# Mutating a minibinder against a Cystobacter Fis family regulator

The target is a Fis family transcriptional regulator from Cystobacter.

Target sequence: MASQGYGEEELLTNRASVLVSGGTEDERRTWASVAARNFLHEGALLEVRQNEQLAEALKKTRGVVFIPDVARLNFVTQGLLVRCLQTQEERSKFIVGLSGGVEPARGKGTLREDLLYRLHRAHVDLSVEGMRERMVQRRAQLVADDLVRKAEAERLAAEKAAQMKASGVSIKSGRMHSRTVSRSASPKVTRT

Starting binder: SMRQFRELRRALLRLVREAGEEFAEEKRRSGDPDFARELDEIFRAILRFAAPFRRRQYRAARAQ

Predicted complex (target, then binder):
Amino acid sequence: MASQGYGEEELLTNRASVLVSGGTEDERRTWASVAARNFLHEGALLEVRQNEQLAEALKKTRGVVFIPDVARLNFVTQGLLVRCLQTQEERSKFIVGLSGGVEPARGKGTLREDLLYRLHRAHVDLSVEGMRERMVQRRAQLVADDLVRKAEAERLAAEKAAQMKASGVSIKSGRMHSRTVSRSASPKVTRT
Amino acid sequence: SMRQFRELRRALLRLVREAGEEFAEEKRRSGDPDFARELDEIFRAILRFAAPFRRRQYRAARAQ
């Protein structure tokens, strides 16, 4: 995938920041979510959609930060990211998404050339042949892992409720109603 | 621990069924046939991941 850099599987597991171009926003988020699985001890995936949010995200030194479409951020904000990547202090792993592709963004002047240069050796293009099938498998794995986690949580809650009932304390077991991965793929629990 | 496995399996299989119902609803709401095919492929892959839990009864009985 990357012509002179890391292979895609290595980019999912190492700490290098990555440019993920093409596909849908949900597919880019899936890629970031898979990568973030290797850094769960460092916190949940943080999504940055606006210029102001990036400044705050740049203060993090651990975890994974996902930018759905970097071309929507202004050049000053993209420059802040470039400087962060250049200084190479402890920092988050950035998954830098780009809608469409690199060449269209360059033609429109919406992507800084120095940012592209910083990321060119760590580039995943979701539009290449075979990638769609791979992304389906990755999304299915994320959903399956989430369902297993939820099933285990339900089992533990039921076990605690049974123990409390035996001790004379009544606790209503929490039950989760149905959810879909496509609806809940993003951690936007505070907005509609 | 056999009890824990059975409880986990029951919860998981119910959640998989519910996910399938949600996928069907999303396909209906979107009206996009390419999206519908993608959701079908995703759900098929989920069922493949869940298959060992559907077969654990056979393995447990055989292992005694």

Every structure and binding outcome here is computed rather than measured.

1. The binder's E18, on helix 1, has no steady contact with the target. Would E18S bind more weakly than the starting design, or more strongly? More weakly, the prediction says. Serine finds no partner either, but the binder shifts and its E41 loses a salt bridge to the target's R132, so the cost may be indirect.

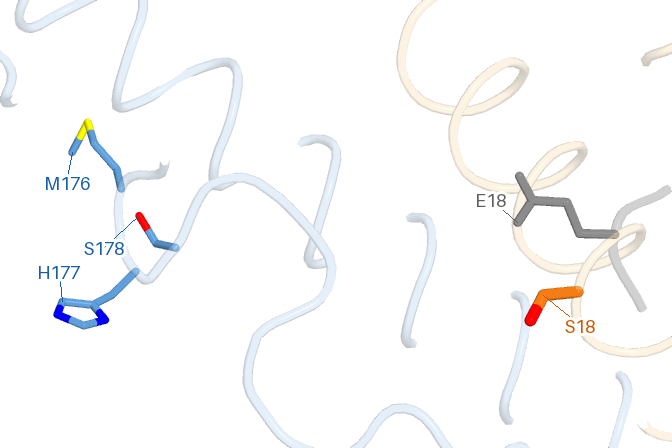
E18S, with the old side chain in gray, the new one in orange, and target residues M176, H177 and S178 in blue. Only one of the repeated predictions is pictured each time, with dashes for its possible hydrogen bonds; the description keeps to bonds found in a majority of the models.

2. On binder helix 2, E41 pairs with the target's R132, and A45 grazes its A140. If we swap in E41Y+A45G, does the binder hold on any differently? Yes, its predicted hold is far weaker. No reliable bound arrangement emerges. Tyrosine removes a charge and glycine tends to loosen helices, so either could be responsible.

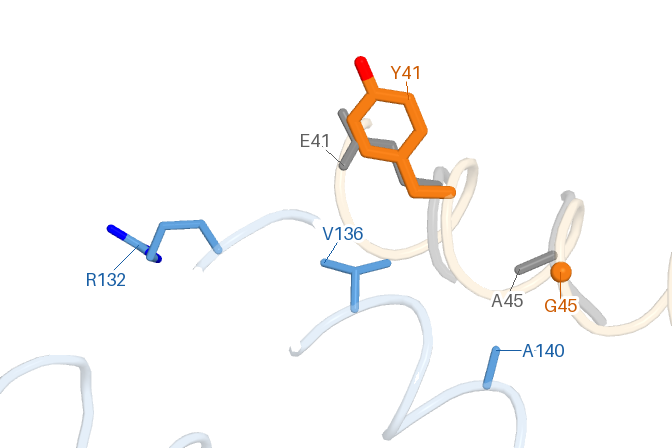
E41Y+A45G with target residues R132, V136 and A140.

3. The binder's L15, on helix 1, rests against the target's K150 and A151. Would L15M be an upgrade for binding? No, a predicted downgrade. Methionine keeps both contacts and reaches the target's E154, but the binder shifts. Leucine's shorter, branched shape may seat the helix better.

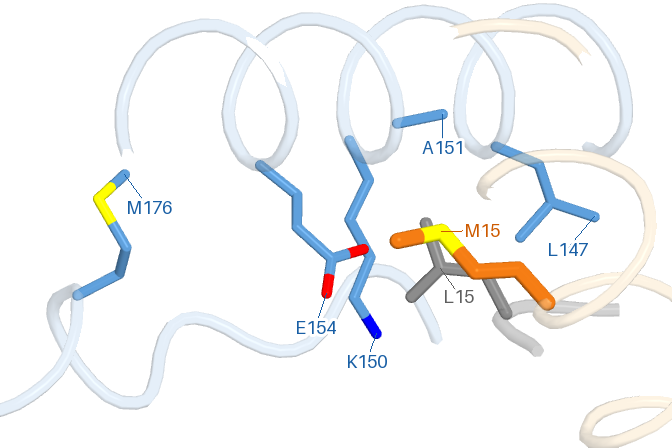
L15M with target residues including K150, A151 and E154.

4. E22, on binder helix 1, has no lasting partner on the target. Would E22K weaken binding or strengthen it? It is predicted to weaken it greatly. Lysine also makes no steady contact, and the binder shifts. Reversing the charge might disturb longer-range attraction, but the contacts don't explain the loss.

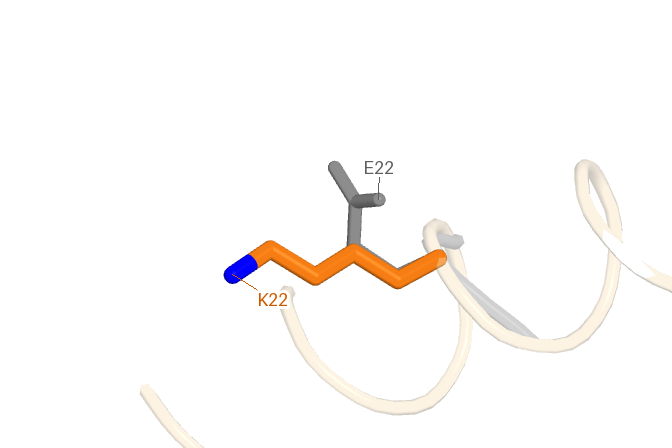
E22K, with the old binder laid onto the new pose and no target residue near enough to draw.

5. R29, further along the same helix, also lacks a steady target contact. Does R29D change the binder's grip? Yes, the modelled grip is far weaker. The mutant cannot be placed on the target with confidence, which leaves the cause unclear.

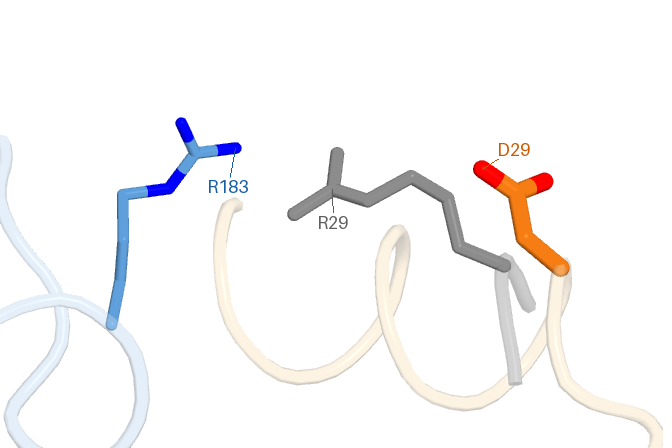
R29D laid onto the earlier design's pose, with target residue R183.

6. The binder's F49, on helix 2, lies against the target's A140, Q141 and A144. Suppose we make F49I: is that an upgrade? Yes, a predicted upgrade, and this mutant becomes the current lead. Isoleucine keeps those contacts, while the binder's I42 now also meets the target's V136. A smaller hydrophobic side chain may let the helix settle better against this alanine-rich surface.

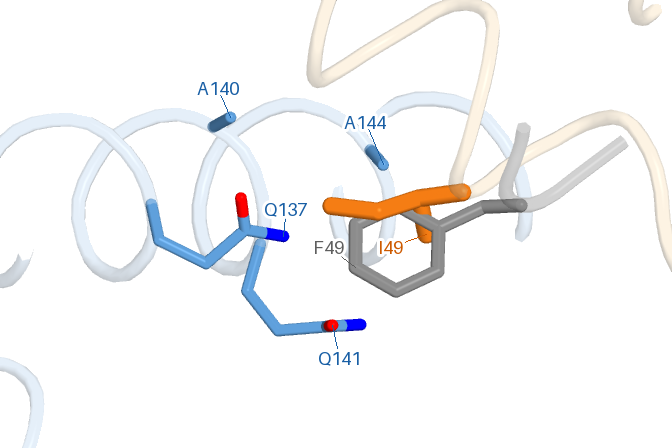
F49I with target residues Q137, A140, Q141 and A144.

7. The binder's E26, on helix 1, makes no consistent target contact. Would E26Y bind more weakly than the current lead, or more strongly? Far more weakly, by prediction. No dependable pose is found, so there are no contacts to explain why trading this acid for an aromatic ring costs so much.

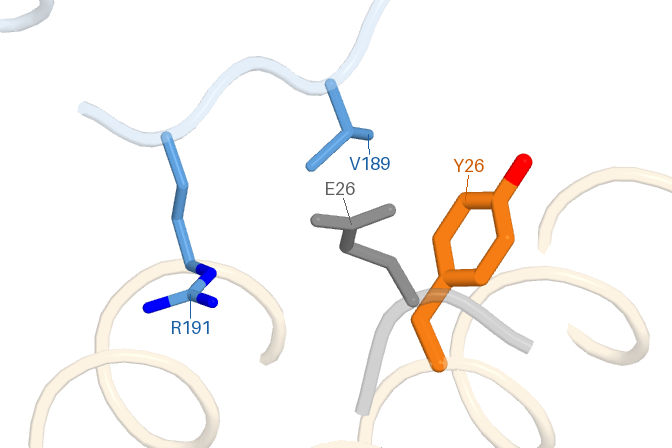
E26Y laid onto the earlier design's pose, with target residues V189 and R191.

8. On binder helix 1, Q4 leans on the target's R155 and hydrogen bonds to its E159, while helix 2's I49 covers the target's A140, Q141 and A144. With Q4N+I49Y, does the binder hold on differently? Yes, its computed hold drops sharply. The shorter N4 hydrogen bonds to R155 instead of E159, and Y49 keeps the same neighbors. A ring at 49 may again fit poorly, though either mutation could contribute.

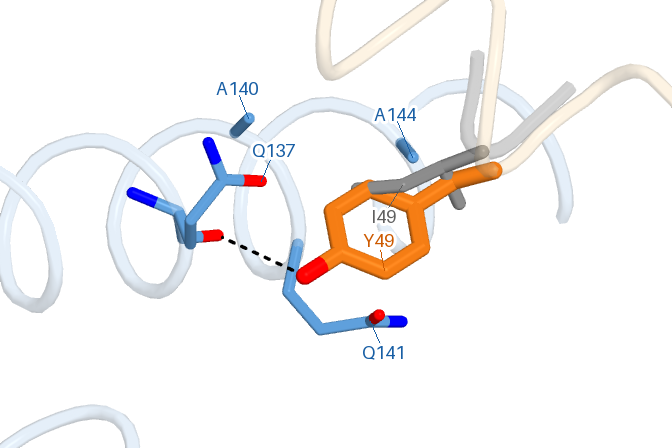
I49Y with target residues Q137, A140, Q141 and A144.

9. The binder's A11, on helix 1, sits against the target's A151. Would A11L be a step up? No, the prediction is more of a wash, and the current lead stays. Leucine adds contacts with the target's E154 and R155, but these charged neighbors may offer a hydrophobic side chain little reward.

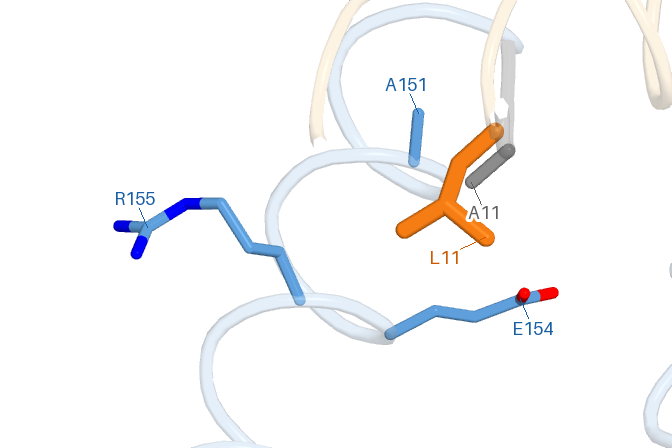
A11L with target residues A151, E154 and R155.

10. F35, on binder helix 2, has no steady target partner. Would F35K make binding weaker or stronger? Stronger, according to the prediction, and the mutation is carried forward. Lysine forms a salt bridge with the target's D26, which plausibly outweighs sitting near the like charge of the target's R139.

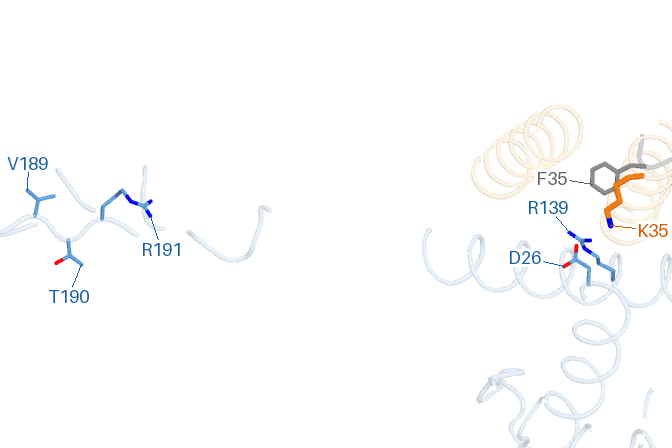
F35K with target residues including D26 and R139.

11. In the current lead, helix 2's E41 only brushes the target's V136. If we swap in E41L, does the grip change? Yes, it is predicted to loosen. Leucine also just brushes V136, so direct contacts don't account for this. The negative charge may help near the target's arginines even without a steady salt bridge.

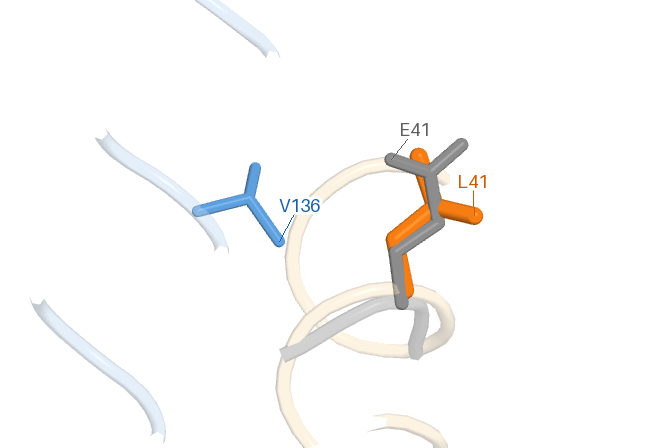
E41L with target residue V136.

12. The binder's A11 now touches the target's A151 and E154, and its I49 still meets the target's A140, Q141 and A144. Would A11N+I49E be an upgrade? No, a large predicted downgrade. Neither new residue keeps a steady contact, and the binder adopts a different pose. Polar groups probably suit these alanine surfaces poorly, since burial strips away their water, but the two effects can't be separated.

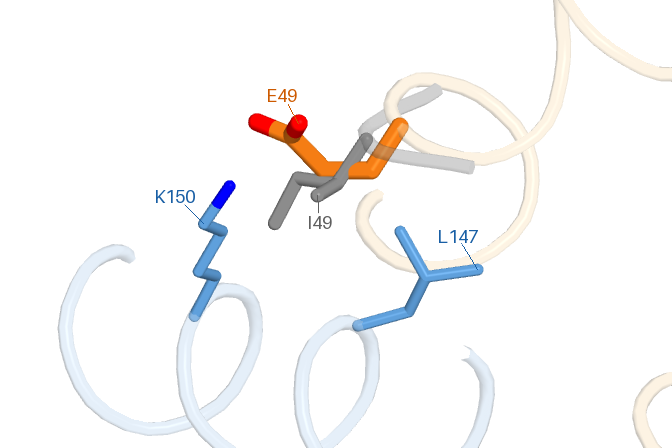
I49E, with the old binder laid onto the new pose, and target residues L147 and K150.

13. On binder helix 1, A19 skims the target's L147, while helix 2's E38 sits near another acid, the target's E27. Would A19Q+E38T bind more weakly or more strongly? More strongly, the model predicts, making this the current lead. Q19 lies against the target's V143 and L147, and T38 hydrogen bonds to its R132. Fuller packing, the new bond and relief from repulsion could each help.

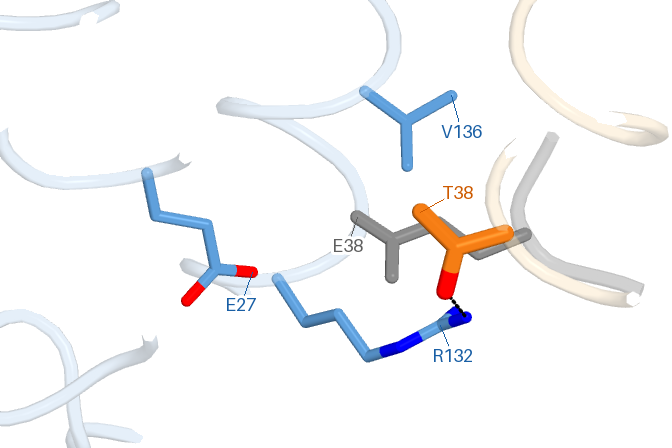
E38T with target residues E27, R132 and V136.

14. On binder helix 2, T38 has that hydrogen bond to the target's R132, and R54 has no steady contact. Does T38W+R54L alter the hold? Yes, the predicted hold improves, and both mutations are kept. Tryptophan spreads across the target's D26, E27, R132, M135, V136 and R139, and the binder's D34 gains a salt bridge to R132. L54 finds no partner, so the broad ring is the likelier cause, although it is not tested alone.

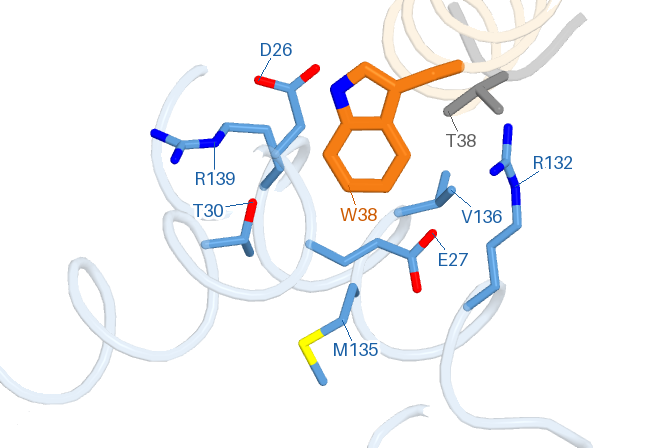
T38W with target residues D26, E27, T30, R132, M135, V136 and R139.

15. On binder helix 1, V16 scarcely reaches the target's L147, while helix 2's D34 pairs with the target's R132. Suppose we make V16L+D34E: is that an upgrade? No, predicted binding is about equal, so neither is kept. L16 sits more fully against L147, and E34 retains the salt bridge but approaches the target's acidic E27. A gain and a penalty may cancel.

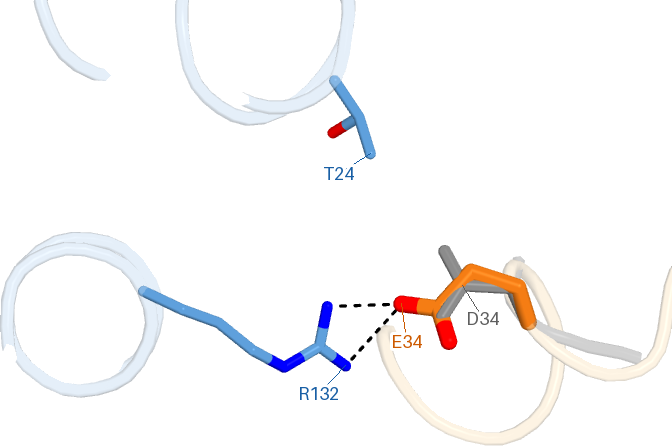
D34E with target residues T24 and R132.

16. The binder's K35, on helix 2, rests against the target's D26 and forms a salt bridge with it. Would K35A bind more weakly than the current lead, or more strongly? More weakly, by prediction, so lysine stays. Alanine makes no steady contact, and the target's D26 also loses touch with the binder's W38 and ends up near the binder's acidic E26. This suggests that the positive charge helps secure the patch.

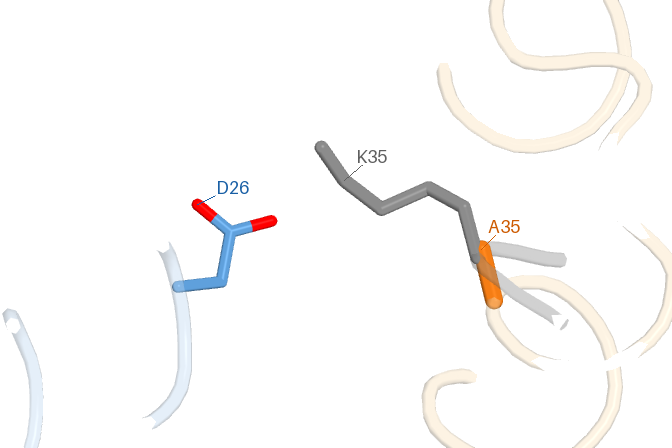
K35A with target residue D26.

The best design overall is mutant 14, which carries A19Q+F35K+E38W+F49I+R54L relative to the start. It is predicted to bind far better than the starting binder, with a confidently modelled interface.

Final binder: SMRQFRELRRALLRLVREQGEEFAEEKRRSGDPDKARWLDEIFRAILRIAAPFLRRQYRAARAQ

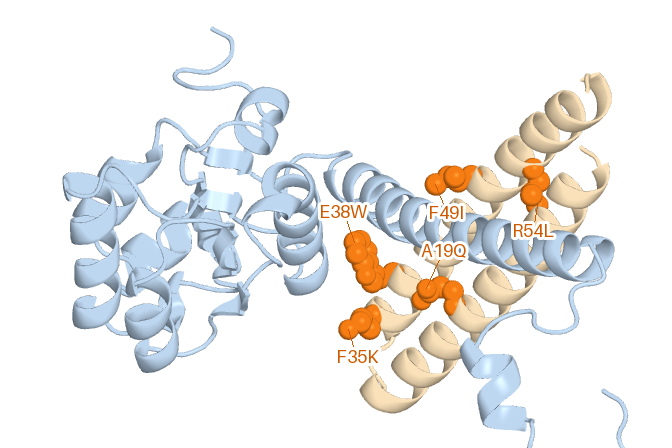
The whole final complex, with the target in pale blue, the binder in pale orange and side chains that differ from the start as orange spheres.

So what does this target want? The predictions favor a hydrophobic face laid along the target helix that runs through V136, A140, A144, L147 and A151. Binder helix 1 supplies L8, A11, L12 and L15, with Q19 alongside, and helix 2 supplies I42, I46, I49 and F53. Branched side chains suit this face: leucine beats methionine at 15, and isoleucine beats phenylalanine at 49. Alanine is enough at 11. A large ring appears welcome at binder position 38, where it spans two target helices.

Around that face, the predictions favor complementary polar partners. The binder's R14, D34 and K35 pair with the target's E154, R132 and D26 respectively, and the binder's Q4 hydrogen bonds to the target's E159.

They argue against removing the binder's charges at 35 and 41 and, on the evidence of double mutants only, against asparagine at 11, glycine at 45, and tyrosine or glutamate at 49. They also favor keeping the binder's E18, E22, E26 and R29: each replacement tried there lowers predicted binding, even though no steady contact of that residue is lost.